# Designing a minibinder for bacterial GMP synthase

The target is bacterial GMP synthase (glutamine-hydrolysing).

Target sequence: MLGGPVGADQDDLYPFLSGEREALRTRLAAGAPTLGICLDAQLMAAALGARVAPGLGKEIGWAPVALTDRGRAGPLRHLEGVPVLHWHGDAFDLPPGAERLAATPLCPNQAFALGRHGLGFQFHPEADGQGFERWLIGHAVEIAAMPGVSVPALRDDARRLGPGAAEAARRCLGEWLGGLA

Starting binder: QWREISLDEADNYPMLSFLIRVLREFIPPEIPNLEILIDDPPGDDDDDDDGYRFIIEVDEDGEIEVYRSRRR

In silico complex, binder last:
């Protein structure tokens, strides 16, 4: 969540999140259309009582997600085989009532749906490679500590892969939005 | 504390710019109270813990509003 381990029962330890979690729970229970990305997918899951904690391993870089059968049957099919940006250490358990849509070897819950109204992504479908330099500079120490990851490689991948990821994400999100009516 | 920012200021954040473009292209006119929740990741300097949080909201008239808050 905020870069540290946060479980479902940690509202008292992080009081600045408890009000937002409660508002989000109310919103989701009312069926209001909601999309959460990365930290905010974790907040959606936590709002529904799921555990959020450090995952099986940190994921940084461009890689595809493996779609479930449910994911292939819906808007996420546009992401099949398309490398997208990953940048997380925490992960969430699948929230009650949600359908798992995607996974990676290190993160079983990469995307979930709550009926037609809720959608959460642990990865970054919005990352089109634009403005990525600020992210690289701001996280250079973290990147240097990761085996097999480097600032030059991430920069090159963003340039090479970002436009295709953006087009796939546009199709995915556009279809999801169209289904909210 | 959440404060509304202009769409011109939201364009300074590439992830918001992308999502707003998608919303303008695809949002059906009959979806009230859609929210997209997204965070700007912090840099590695001393204010990294303070990063921003954003809500992109689509109201009943299809108008896009963006709200920003300090994460802290």
């Amino acid at each position: 969540m905020l870069g540290g381990p946060v479980g479902a029962d940690q509202d008292d330890l992080y009081p600045f999140l408890s009000g937002e979690r409660e508002a989000l729970r109310t919103r989701l229970a009312a069926g209001a259309p909601t999309l959460g990305i990365c930290l905010d997918a974790q907040l959606m899951a936590a709002a529904l009582g799921a555990r959020v904690a450090p995952g099986l391993g940190k994921e940084i870089g461009w890689a595809p997600v493996a779609l479930t059968d449910r994911g292939r049957a819906g808007p996420l099919r546009h992401l099949e085989g398309v490398p997208v940006l990953h940048w997380h250490g925490d992960a969430f358990d699948l929230p009650p009532g949600a359908e798992r849509l995607a996974a990676t070897p290190l993160c079983p819950n990469q995307a979930f749906a709550l009926g037609r109204h809720g959608l959460g992504f642990q990865f970054h479908p919005e990352a089109d490679g634009q403005g990525f330099e600020r992210w690289l500079i701001g996280h250079a120490v973290e990147i240097a500590a990761m085996p097999g990851v480097s600032v030059p490689a991430l920069r090159d991948d963003a340039r090479r892969l970002g436009p295709g990821a953006a087009e796939a994400a546009r199709r995915c999100l556009g279809e999801w939005l169209g289904g909210l009516a | 504390q959440w404060r509304e920012i202009s769409l011109d200021e939201a364009d300074n954040y590439p992830m918001l710019s992308f999502l707003i473009r998608v919303l303008r292209e695809f949002i059906p006119p009959e979806i009230p109270n859609l929210e997209i929740l997204i965070d700007d990741p912090p840099g590695d300097d001393d204010d990294d813990d303070d990063g921003y949080r954003f809500i992109i909201e689509v109201d009943e008239d299809g108008e896009i509003e963006v709200y920003r808050s300090r994460r802290r």

All structures and binding effects here are computed predictions, not laboratory measurements.

## The second helix and first strand

Does mutating the binder with N12->W/F18->T/L19->P give the target a stronger partner? No, a weaker one is predicted. In the binder's second helix, F18 lies against target E126, A166 and A169, whereas threonine rests on target R170. P19 still meets target E126, but proline lacks a backbone NH and may strain the helix. Position 12 makes no lasting contact either way.

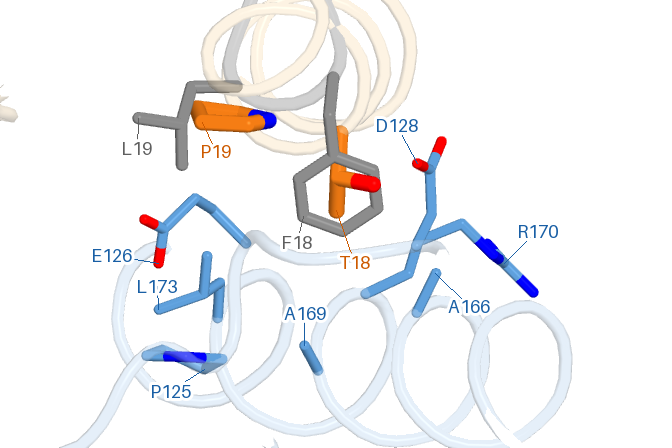
F18->T and L19->P near target E126, A166 and R170, with old side chains gray, new ones orange and target residues blue. These views use one predicted model apiece and draw its polar contacts as dashes; a bond that most other predictions lack is treated as absent in the text.

Which way does P14->R/I36->N/L37->Y move binding? Sharply downward in the prediction, with no reliable placement of the binder. In the parent sequence, P14 rests on target Q130 and G131, I36 covers target L35, and L37 pairs its backbone with target L35 and I37. Both helix and strand are altered, so the cause cannot be singled out.

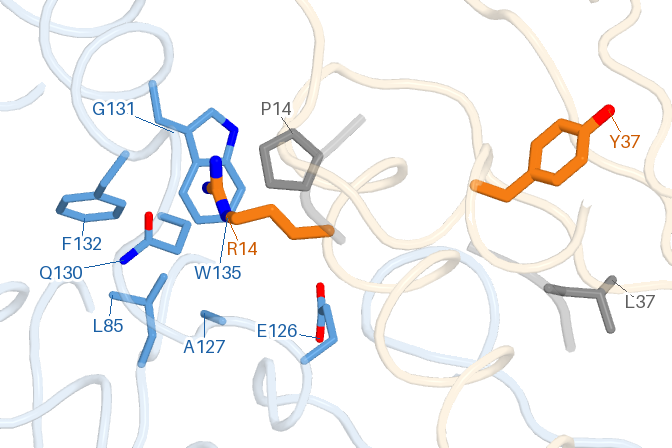
L37->Y and P14->R, laid onto the earlier pose, near target E126, Q130 and G131.

Does L23->F/E25->Y/L34->M/R71->D help or harm? It harms modelled binding badly. Tyrosine cannot keep the salt bridge from binder E25 to target R170, and methionine at strand position 34 exchanges target W176 for L177, which binder F23 also touches. Position 71 loses only glancing contacts. Lost charge pairing and rearranged packing could both contribute.

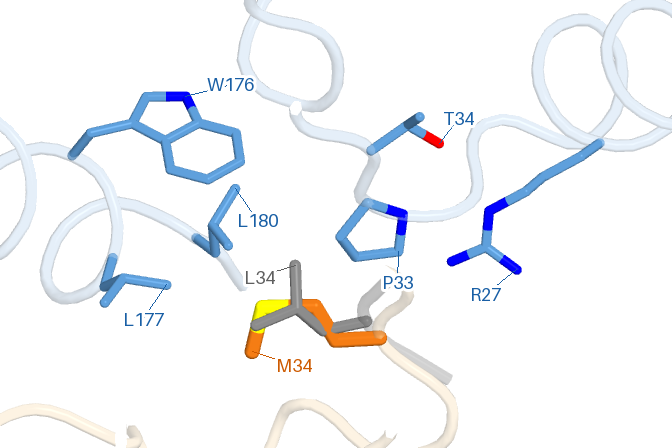
L34->M among target P33, W176 and L177.

## The loops and their neighbours

How does I27->F/P41->T/D44->I fare? Predicted binding is essentially unchanged. Binder P41 gives up target W135, and the threonine only brushes target H139, but binder P42 takes over the tryptophan, which may compensate. Neither F27 nor I44 finds a steady partner. The parent sequence stays.

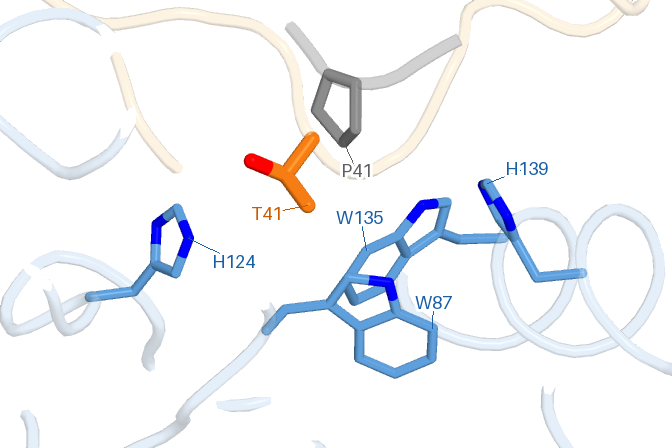
P41->T near target W135 and H139.

Would P14->T/M15->Q/L37->V/D44->L make a stronger partner than the parent sequence? No, a far weaker one is expected. Binder T14 and Q15 both meet target E126, and L44 finds target W135, but V37 loses the backbone pairing with target L35 and I37. Valine normally suits strands, so the disruption need not be its doing alone.

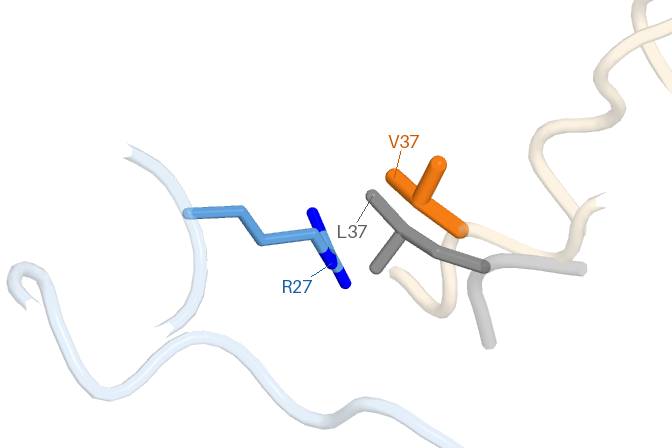
L37->V near target R27, with the old binder laid onto the new pose.

In which direction does F26->L/I31->L/L34->R take binding? The prediction falls steeply, and the binder shifts. Its F26 spans target R170, G174 and L177, while leucine reaches only the glycine. Position 31 loses its faint contacts, and R34 keeps target P33 but leaves W176. A charged side chain probably suits that nonpolar patch poorly.

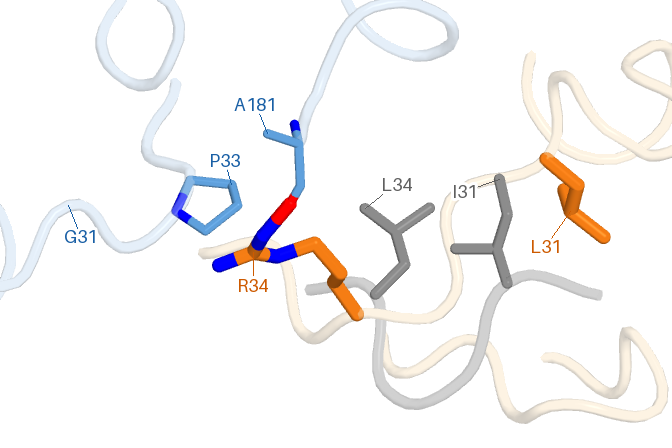
L34->R and I31->L near target P33 and A181, with the old binder laid onto the new pose.

Is P14->V/E25->S/D44->Y/R72->Y a help or a harm? A considerable harm, by the computation. Valine lets go of target Q130 and G131, and short, neutral serine cannot bridge to target R170. Binder Y44 gains packing on target R134, apparently too little to compensate, while position 72 still only grazes target F16.

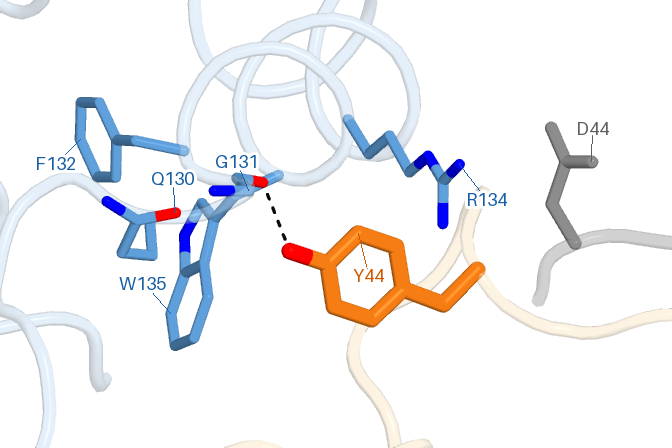
D44->Y near target R134 and W135, with the old binder laid onto the new pose.

## The strand edge and helix face

What becomes of binding with L34->F/I36->V/L37->N/R53->Y? It is predicted to be severely impaired. Binder F34 adds target L177 and L180 to its contacts, and V36 and N37 preserve their predecessors' contacts. However, the pose moves, and Y53 trades salt bridges with target E20 and D40 for packing on target F16 and L39. Extra packing may not replace charge pairing.

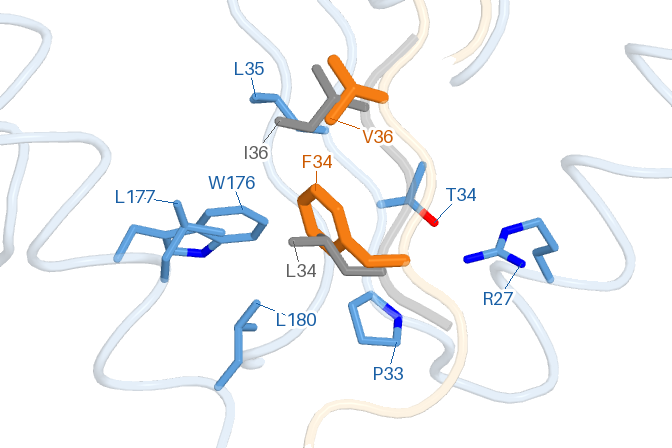
L34->F and I36->V near target P33, L35, W176 and L180.

Does the target gain a stronger partner from F18->M/F26->A/P32->I/L37->T? No, the modelled partner is much weaker. Binder M18 stays on target A166 and A169, but A26 and I32 make no steady contact. T37 hydrogen-bonds to target D40 while losing the strand pairing. Giving up both the F26 ring and those backbone bonds is a plausible cause.

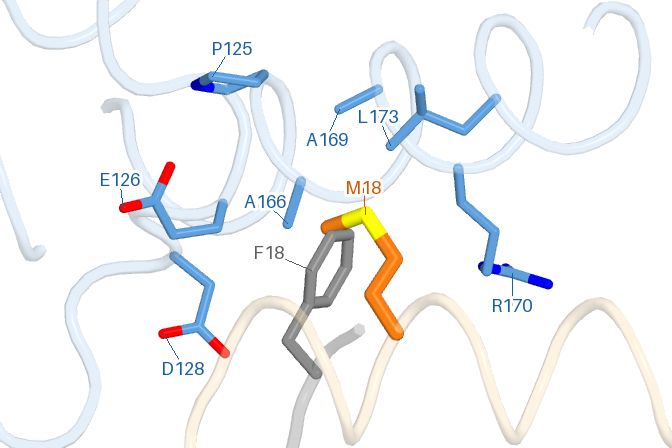
F18->M near target E126, A166, A169 and R170.

Does M15->E/I27->L/E35->I send binding up or down? Up: predicted binding improves. Binder E15 keeps methionine's contact with target E126 and adds a salt bridge to target R134. Loop position 27, previously unengaged, now reaches target L177. I35 surrenders a salt bridge to target R27 but packs against it and target T34, with backbone pairing intact, as suits a strand-favoring residue.

The pose also shifts, bringing binder V22, P28 and I31 against target L173, G178 and A181, respectively. The credit belongs to the whole set, which becomes the parent sequence.

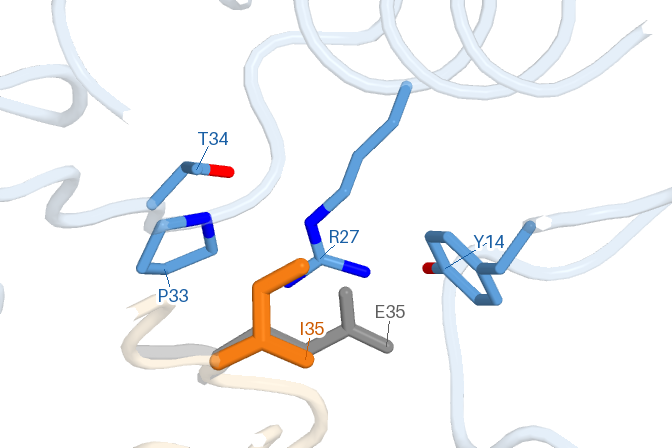
E35->I beside target R27, P33 and T34.

Will L23->I/F26->N/L37->G help or harm? Neither, really, in the prediction. Binder I23 only skims target L177, N26 keeps target G174 and L177, and the E25 salt bridge disappears as the pose moves. G37 loses packing on target L24 and D40 yet retains its backbone pairing. This suggests that neither the ring at 26 nor the side chain at 37 is indispensable here.

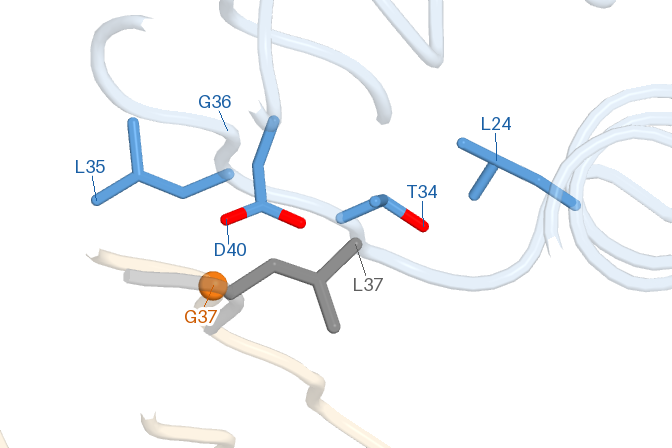
L37->G near target L24, L35 and D40.

What is the outcome of L19->A/P42->Y/D44->L? Computed binding holds about level. Alanine no longer reaches target E126. In the current parent sequence, P42 touches target W87, H124 and W135, and D44 lies by target H88 and D90. Their replacements settle on target R134 and G138, and on W135, respectively, so this loop seems able to exchange partners.

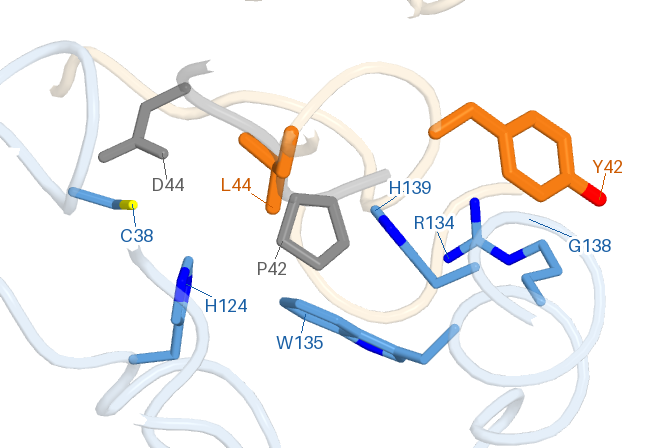
D44->L and P42->Y near target R134, W135 and G138, with the old binder laid onto the new pose.

Is the L19->E/L27->E/R53->K/E57->M variant a stronger partner? No, it is predicted to be far weaker. Binder E19 puts negative charge beside target E126, and E27 abandons target L177. K53 preserves the bridge to target E20, and M57 gains target Y14. Since alanine is tolerated at 19, repulsion is a likelier problem there than the loss of leucine.

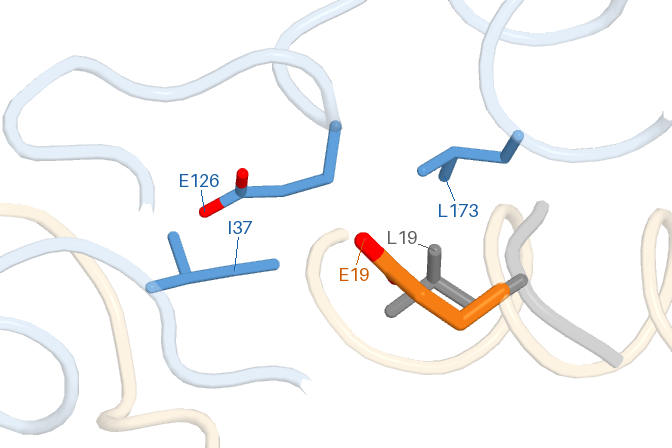
L19->E near target I37, E126 and L173.

Where does L23->G/F26->I/I35->S/D44->L take binding? Far downward, in the model. Glycine scarcely touches target L177 and may loosen the binder's helix, while I26 loses target R170. S35 keeps the backbone pairing but replaces packing on target R27 and T34 with a hydrogen bond to R27. L44, now on target R134, has been tolerated before, so suspicion falls mainly on the others.

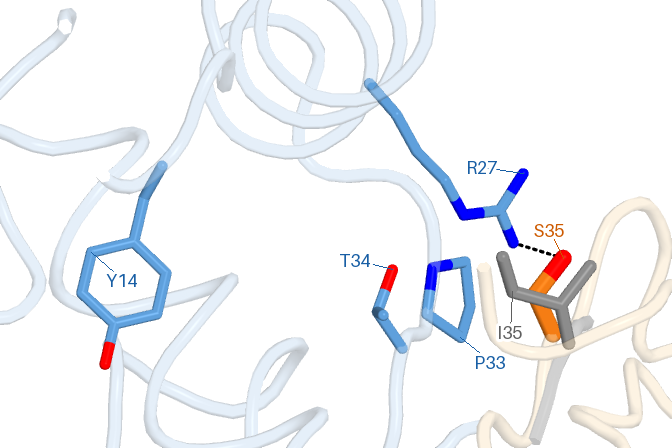
I35->S beside target R27, P33 and T34.

## The helix start and the binder's sheet

Does P14->E/E15->Q/D47->S help binding or harm it? Neither, as far as predicted. Binder E14 holds target Q130 and adds G131, while Q15 exchanges the salt bridge to target R134 for a hydrogen bond to the backbone of target Q130. Position 47 stays unengaged. A neutral polar group apparently can serve at 15.

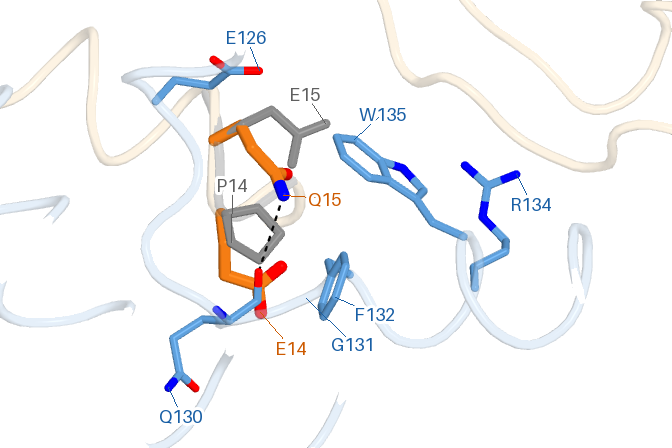
E15->Q and P14->E near target E126, Q130, G131 and R134.

How does binding respond to P32->H/I38->L/D49->H/S69->R? It is predicted to improve. In the binder's third strand, previously unengaged position 69 now forms a salt bridge with target E20. L38 keeps isoleucine's packing on target I37 and backbone bond to target D40, H32 only grazes target P33, and H49 has no steady partner. The new bridge is the likeliest explanation, though it is not tested alone. This variant becomes the parent sequence.

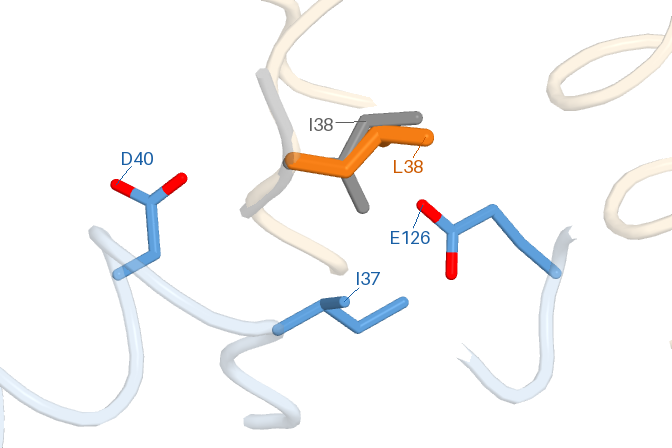
I38->L near target I37, D40 and E126.

Does Y13->K/F18->N/E30->D/R71->K offer the target a stronger partner? No, an equivalent one is expected, and the parent sequence stays. Binder N18 replaces broad aromatic packing with hydrogen bonds to target D128 and the backbone of target E126, perhaps a fair exchange. K13 brings like charge near target R134 without evident net cost, while positions 30 and 71 remain peripheral.

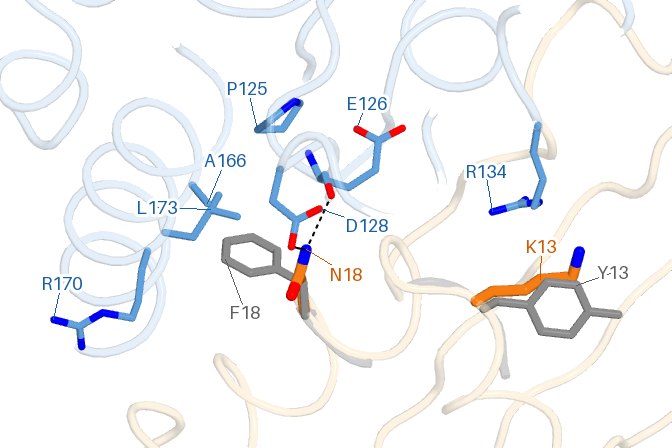
F18->N and Y13->K near target E126, D128 and R134.

Which way does binding go with E15->Y/L23->V/L38->H/R53->L? Downward, in the prediction. Binder Y15 spreads over target E126, A127, Q130 and W135, and H38 hydrogen-bonds to target E126 but leaves target I37. V23 nearly loses target L177, and L53, now on target F16, cannot bridge to target E20 and D40. Those losses seem to outweigh the additions.

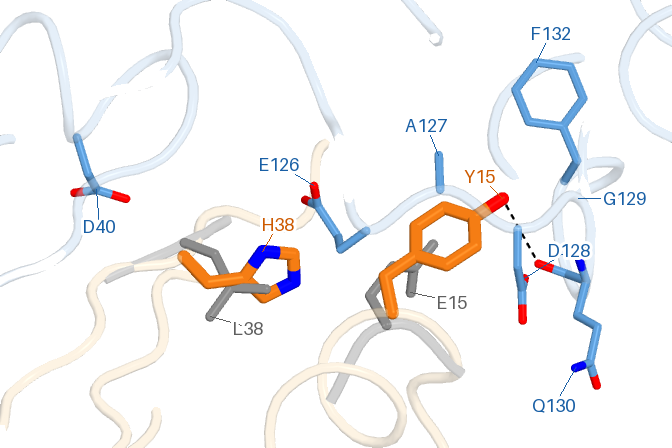
E15->Y and L38->H near target D40, E126, A127 and Q130.

## What the target wants

The best design by prediction carries M15->E/I27->L/E35->I together with P32->H/I38->L/D49->H/S69->R, and its interface is modelled with confidence.

Final binder: QWREISLDEADNYPELSFLIRVLREFLPPEIHNLIILLDDPPGDDDDDHDGYRFIIEVDEDGEIEVYRRRRR

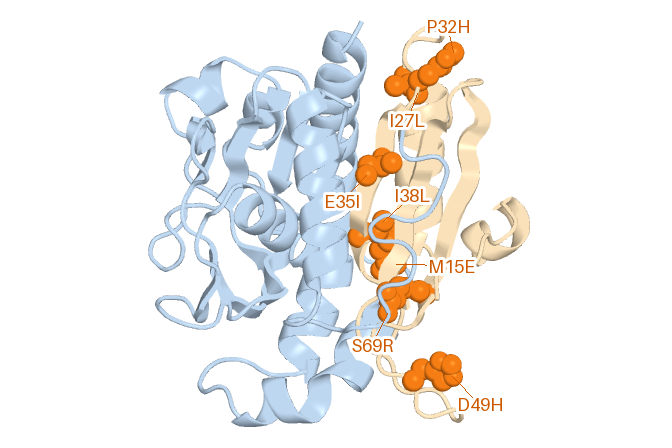
The final complex, with the target pale blue, the binder pale orange and side chains that differ from the start as orange spheres.

The predictions favor a binder strand whose positions 35 and 37 pair with the backbone of target P33, L35 and I37, supported by nonpolar side chains from 34 to 38. Alongside it, binder V22, L23, F26, L27, P28 and I31 offer a nonpolar face to the target helix running through R170 and L177. Binder F18 packs by target A166 and A169, although a hydrogen-bonding asparagine is tolerated.

Around these surfaces, the predictions favor complementary charge: arginines at binder 53 and 69 for target E20, with R53 also reaching target D40, and glutamate at 25 for target R170. Position 15 accepts glutamate or glutamine, and the loop from 41 to 44 tolerates several substitutions.

They disfavor acid at 19 or 27, proline or glycine within the helix, and broken strand pairing. Every variant replacing L34 or R53 also fares worse, though each carries other mutations, so these are cautions about combinations, not proof about single residues.